# Side-chain changes in a nanobody against an Electrothrix peptidyl-prolyl isomerase

Target sequence: MKIVDGKTVIIDYTLSLKNGDVIETTTDDEPVTYIQGTGEIIDGLEQAVAGLEKGTKKDIILPINQAFGAHDPEALLEIPKTDLPPDSLVPETLIHANGPKGQTINGKVMEVKESTVLVDFNHPLAGQELYCAVHIVDVQ

Starting nanobody (VHH) sequence: QVQLVESGGGLVQPRGSLRLSCAASGFGFTLADYSWYRQAPGKEREMVSTIVGYEDGTNYSDSVKGRFTISRDNAKNTVYLHMNSLKPEDTAVYYCNALWQNRNPWGQGTQVTVSS

A model of the two together, with the target as the first chain:
Amino acid sequence: MKIVDGKTVIIDYTLSLKNGDVIETTTDDEPVTYIQGTGEIIDGLEQAVAGLEKGTKKDIILPINQAFGAHDPEALLEIPKTDLPPDSLVPETLIHANGPKGQTINGKVMEVKESTVLVDFNHPLAGQELYCAVHIVDVQ
Amino acid sequence: QVQLVESGGGLVQPRGSLRLSCAASGFGFTLADYSWYRQAPGKEREMVSTIVGYEDGTNYSDSVKGRFTISRDNAKNTVYLHMNSLKPEDTAVYYCNALWQNRNPWGQGTQVTVSS
């Protein structure tokens, strides 16, 4: 049975940065289950496992455009200091806000200016290649 | 689909402590942002605490700062809310919420009751 959209896929994996730092792994843990074509895993990984069968092992390089994407300059926003807690007016401080549905939206202070703060709302891994060693445990 | 299962709620005395757990399944546990929300009877759901993915920065609502601590155990795919110095006004259903790419799943909630 090949991996196609709508299949339940069970994988073991190790996800790492180019320098070898491990981000996440199923080593010594339960395998992960997902449904192909639903966006539950990184897009580049989902594309790379399409058509594979149970028992396949593959080493995958996820270029930036197939991982978390390039750093988006539109996600850098200037926020008035008066809209922020005073203890957040330091570079590298994390800013937390509520989104339209009440969910948390997170950003990082990049620069404190005279009346505003530059905050970066990109994913921390935007602009990074990723490396994934995957084992297709089952396809259902 | 990512599933979130809360546990650890119960009845506790004032100034007591309780630890809530949110067990997550699925790819990207370490990359997702996790939040605890609560909803008291007759009130709107409110944010309690957040832990951001990868960098593990945390934030707290003013009503819980200094009393509650959010943490994450990547080996167990579990997010915790450590609640200390509990007050009757902390009585609510507590919900776990995740933000992963364009997905925002909620848990079923766990009841915390602080006796008055």

The target was a peptidyl-prolyl cis-trans isomerase from Electrothrix. The nanobody's CDR1 loop lay along target strand residues I23 and E24 and reached a hydrophobic patch that included Y13, I41, I42, L45 and F68. CDR3 met the target loop around E40, while CDR2 covered L94, H96, N106, K108, P124 and L125.

All structures and binding effects described here were predicted by computation, not measured in a laboratory. Each design made one change to the parent, meaning the best design up to that point. Residues are numbered sequentially along each chain, not by an antibody scheme.

## D33R

Binder D33, in CDR1, formed a hydrogen bond with target N106. With arginine in its place, predicted affinity fell sharply, and the change was dropped. The complex could not be modelled reliably, but a long cationic side chain may have been a poor fit where a short hydrogen-bond acceptor had sat.

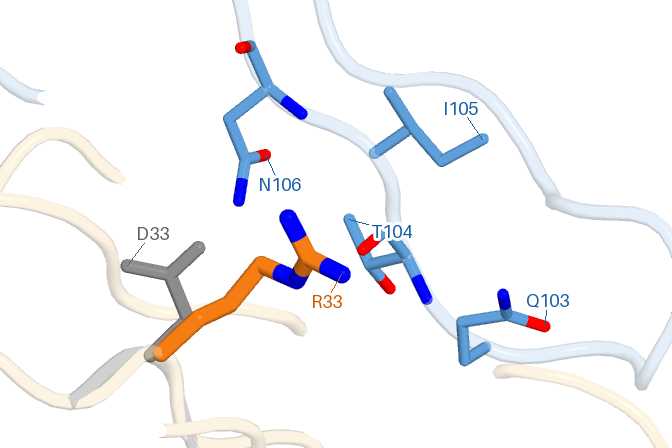
D33R laid onto the parent's pose, with the old side chain in gray, the new one in orange and target Q103, T104, I105 and N106 in blue. Throughout, dashed lines are the polar contacts of just the one model drawn; the text counts only contacts that most of the models share.

## S35D

S35 of CDR1 only grazed target T104. The aspartate design ranked lower and was set aside. D35 both hydrogen-bonded to T104 and packed against it, so the contacts did not explain the loss. One possibility is that stripping water from the carboxylate cost more than the bond returned.

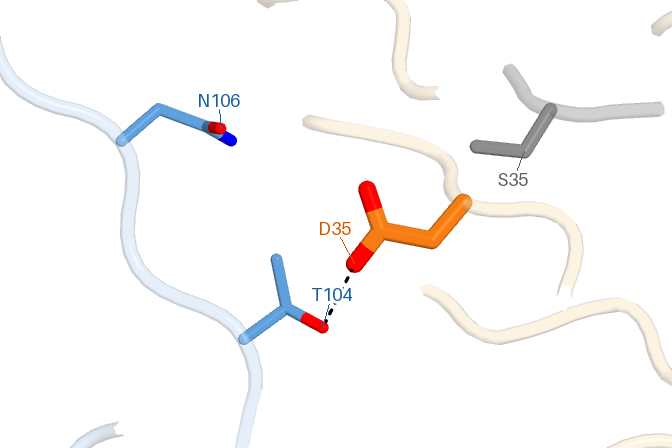
S35D with target T104 and N106.

## W100H

In CDR3, W100 rested against target I42 and hydrogen-bonded to the backbone of E40. Histidine was predicted to be harmful, so tryptophan stayed. No dependable binding geometry emerged. The smaller, more polar ring probably could not cover the same hydrophobic surface.

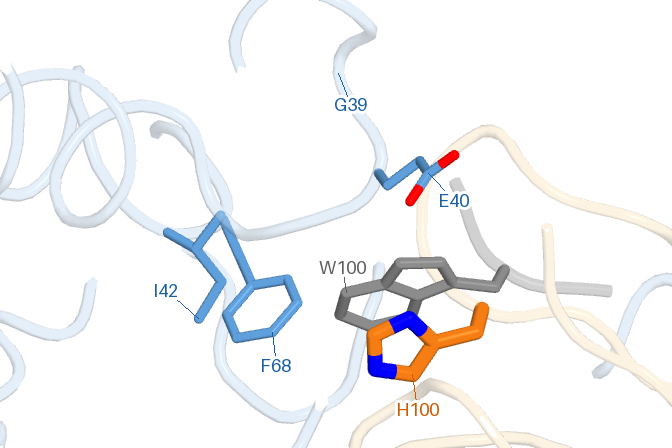
W100H with target G39, E40, I42 and F68.

## Y54V

The CDR2 residue Y54 lay against target L125. Changing it to valine left predicted affinity about the same, and the parent was retained. V54 still contacted L125, suggesting that a small nonpolar side chain was enough in this parent.

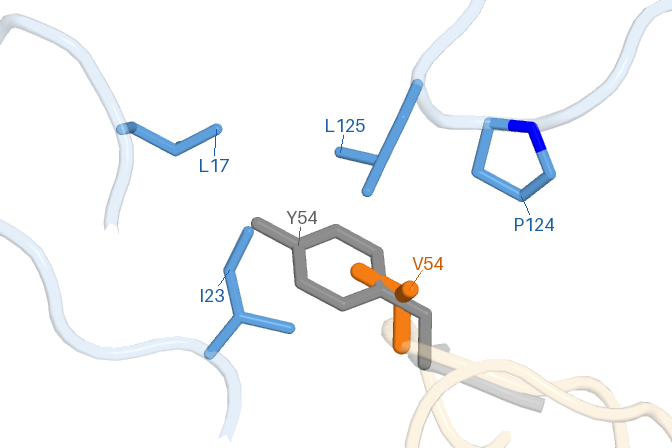
Y54V with target L17, I23, P124 and L125.

## F29L

F29, in CDR1, used its backbone to hydrogen-bond with target E24. The leucine design was predicted to bind more weakly and was not kept. Its placement on the target was uncertain. Leucine has the same backbone groups, so the ring may have mattered indirectly, by supporting the shape of CDR1.

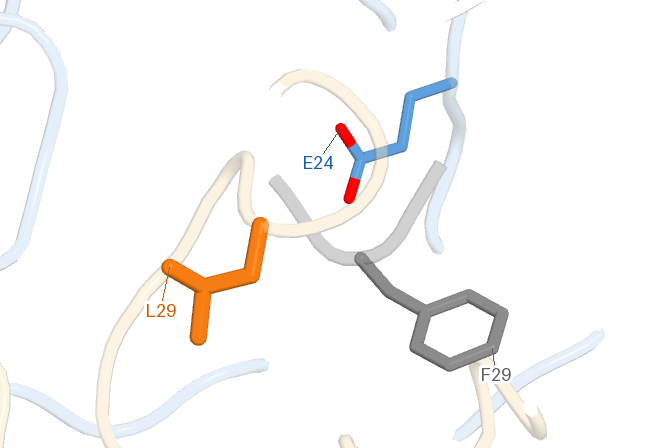
F29L with target E24.

## G57F

G57 in CDR2 made only glancing contact with target L94. Phenylalanine there ranked far lower, and glycine remained. The design could not be positioned with confidence. There may have been too little room for a ring, or the loop may have needed a backbone conformation that favors glycine.

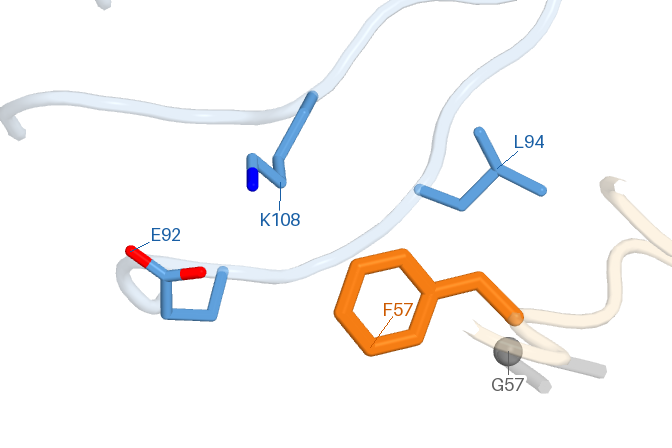
G57F with target E92, L94 and K108.

## N104Y

N104 of CDR3 just reached target Q103. Tyrosine was predicted to be harmless but no better, and it was not adopted. Y104 lay against Q103 and hydrogen-bonded to it. These added contacts may merely have replaced similarly favorable ones with water.

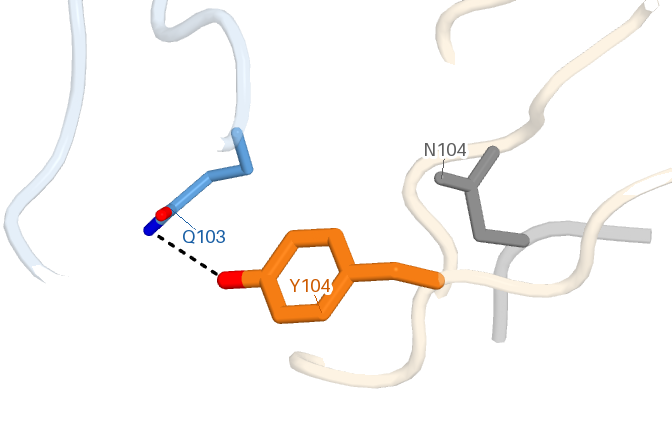
N104Y with target Q103.

## G26A

At the start of CDR1, G26 brushed target V32. The alanine design ranked about level with the parent, which stayed in place. A26 came near target Y13, E24 and V32, apparently too lightly to matter.

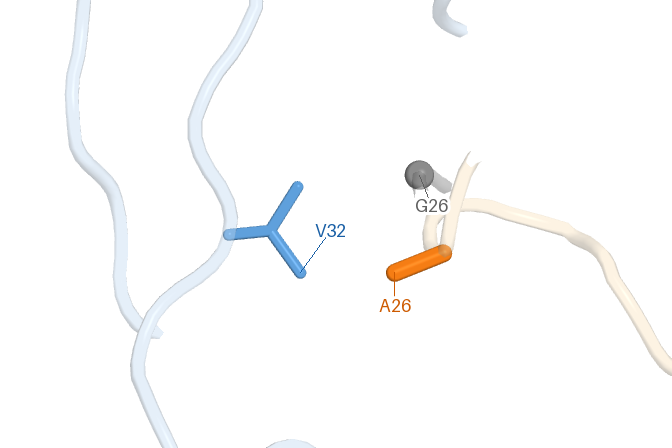
G26A with target V32.

## Q101K

Q101, in CDR3, sat loosely beside target G39, I41 and I42. Predicted affinity rose with lysine, and this design became the parent. K101 packed against G39 and formed a salt bridge with target D43. Pairing a long, positive side chain with that carboxylate was the likely source of the gain.

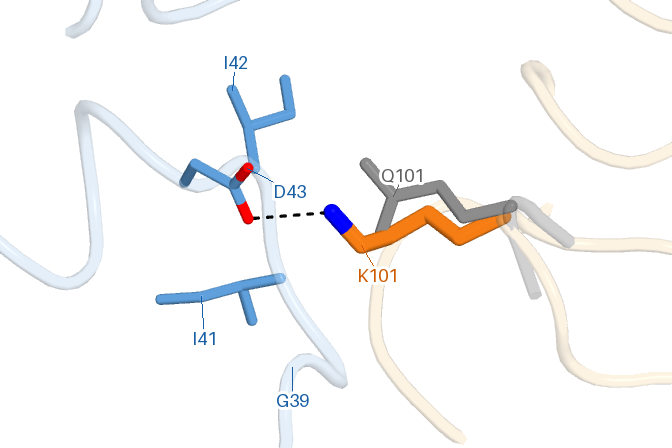
Q101K with target G39, I41, I42 and D43.

## N59D

In the new parent, N59 of CDR2 only skimmed target L94, I95 and H96. The aspartate design was predicted to bind more tightly, and N59D was carried forward with Q101K.

D59 hydrogen-bonded to both the backbone and the side chain of H96, plausibly because a carboxylate offers two acceptor oxygens. Elsewhere, binder L31, Y37 and T50 gained hydrogen bonds to target H123, T104 and N106, respectively, while binder K101 lost its packing against G39. Some of the benefit may therefore have come from a resettling of the wider interface.

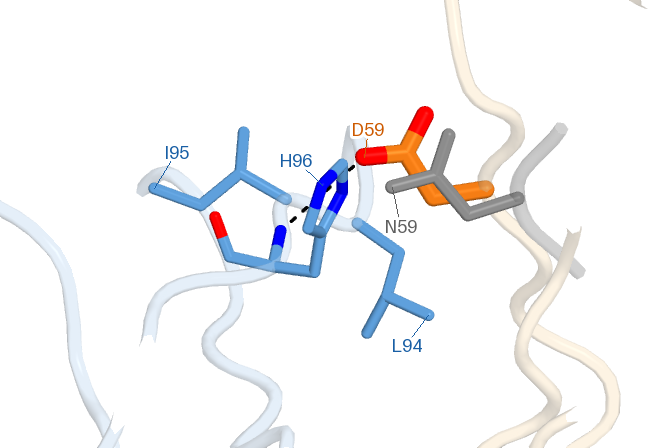
N59D with target L94, I95 and H96.

## G53A

G53, in CDR2, had marginal contact with target P124. With alanine, predicted affinity rose markedly, and the change joined Q101K and N59D in the parent. A53 packed against target H123, and binder L31 gained contact with target I42. The methyl group probably filled a small gap, and it may also have made the loop less flexible.

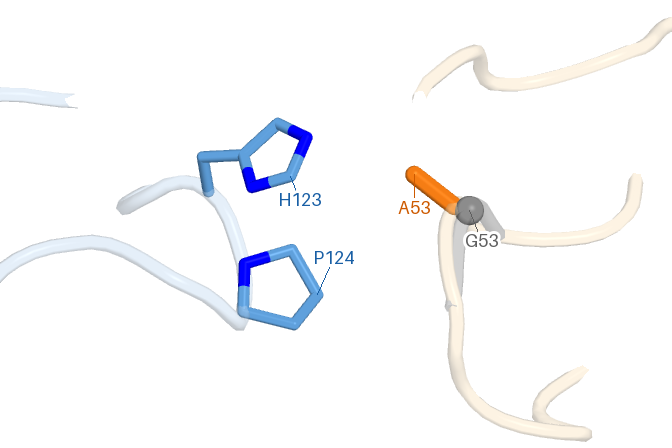
G53A with target H123 and P124.

## F27L

F27 of CDR1 nestled among target Y13, I41, I42 and L45. Leucine was expected to hurt binding and was rejected. L27 kept Y13 and I41 and picked up V32, but no longer packed against I42 or L45. Binder T30 and K101 also lost hydrogen bonds to the target backbone, and W100 lost its packing against target E40. The aromatic ring seemed to fill this patch more completely, helping to seat both CDR1 and CDR3.

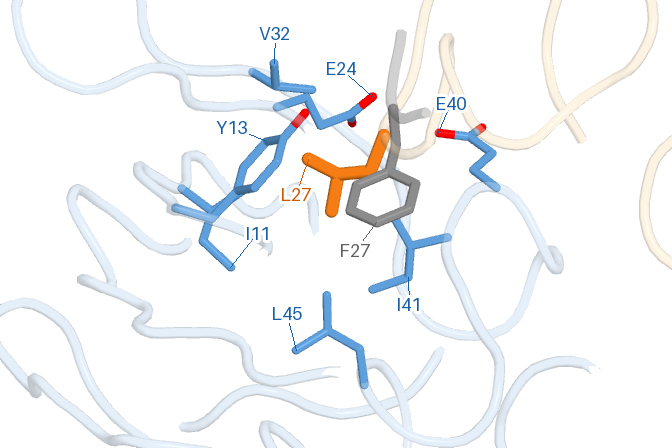
F27L with target I11, Y13, E24, V32, E40, I41 and L45.

## Y54E

By this stage, binder Y54 contacted target I23 and P124 as well as L125. Glutamate ranked far lower, so tyrosine was kept. No trustworthy model of the complex was obtained. Since valine had been tolerated, albeit in an earlier parent, a charge among these nonpolar residues was a likelier cause than loss of the ring.

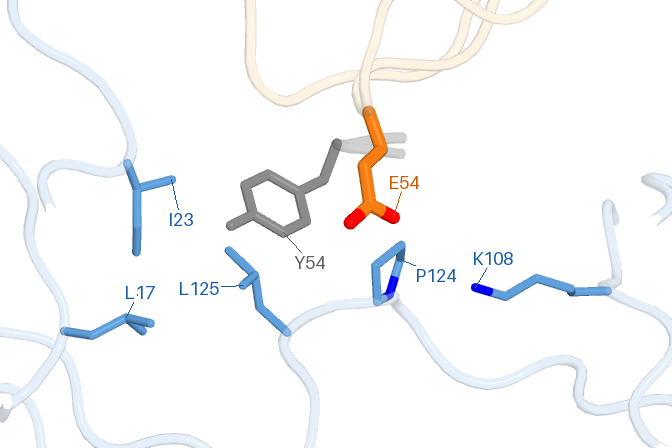
Y54E with target L17, I23, K108, P124 and L125.

## F29V

Binder F29 still made its backbone hydrogen bond to target E24. Predicted affinity fell steeply with valine, and the parent was unchanged. V29 lost that bond and scarcely met E24. Binder F27 also gave up its packing against target Y13, I41 and I42 and engaged E40 instead. Together with the leucine result, this suggested that F29 held CDR1 in shape in a way that smaller aliphatic side chains could not.

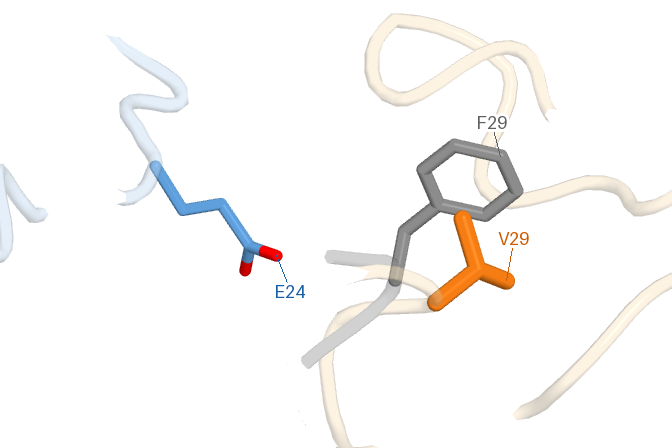
F29V with target E24.

## G57P

Binder G57 remained in faint contact with target L94. The proline design was predicted to bind far more weakly and was discarded. P57 did pack against L94, but binder A53 shifted from target H123 to P124, and binder E55 lost both its salt bridge with K108 and its contact with P124. That residues as different as proline and phenylalanine both fared badly suggested that CDR2 depended on glycine's small size or backbone freedom.

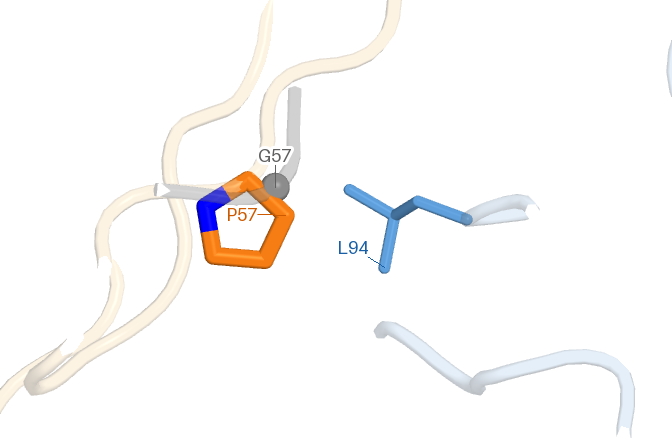
G57P with target L94.

## The design carrying G53A, N59D and Q101K

The best design combined these three changes. It ranked far higher than the starting nanobody, and its interface was predicted with confidence.

Final sequence: QVQLVESGGGLVQPRGSLRLSCAASGFGFTLADYSWYRQAPGKEREMVSTIVAYEDGTDYSDSVKGRFTISRDNAKNTVYLHMNSLKPEDTAVYYCNALWKNRNPWGQGTQVTVSS

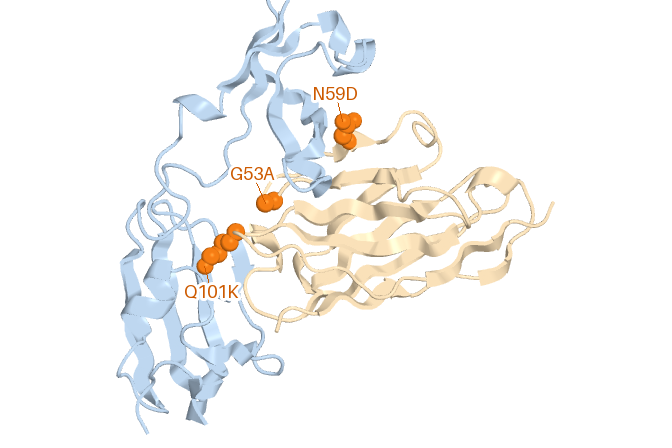
The whole final complex, with the target in pale blue, the binder in pale orange and the side chains changed by G53A, N59D and Q101K as orange spheres.

## What the target wants from a binder

The predictions favored large aromatic side chains at binder positions 27 and 100, covering the hydrophobic patch around target I42 together with binder L31. They also favored a CDR1 backbone that hydrogen-bonded to target E24 through positions 28 to 30, apparently supported by F29. In CDR2, they preferred alanine at 53 against target H123, a side chain with nonpolar surface at 54 against L125, and glycine at 57.

Charged residues were favored where they had specific partners: binder K101 with target D43, D59 with H96, and D33 with N106. Binder E55 paired with target K108, although that position was never varied.

The predictions argued against shrinking the aromatics at 27, 29 or 100, and against arginine at 33, acids at 35 or 54, and phenylalanine or proline at 57. Added contact alone, as at 26 and 104, brought no predicted gain. The favored changes added a well-matched interaction while leaving the hydrophobic anchors seated.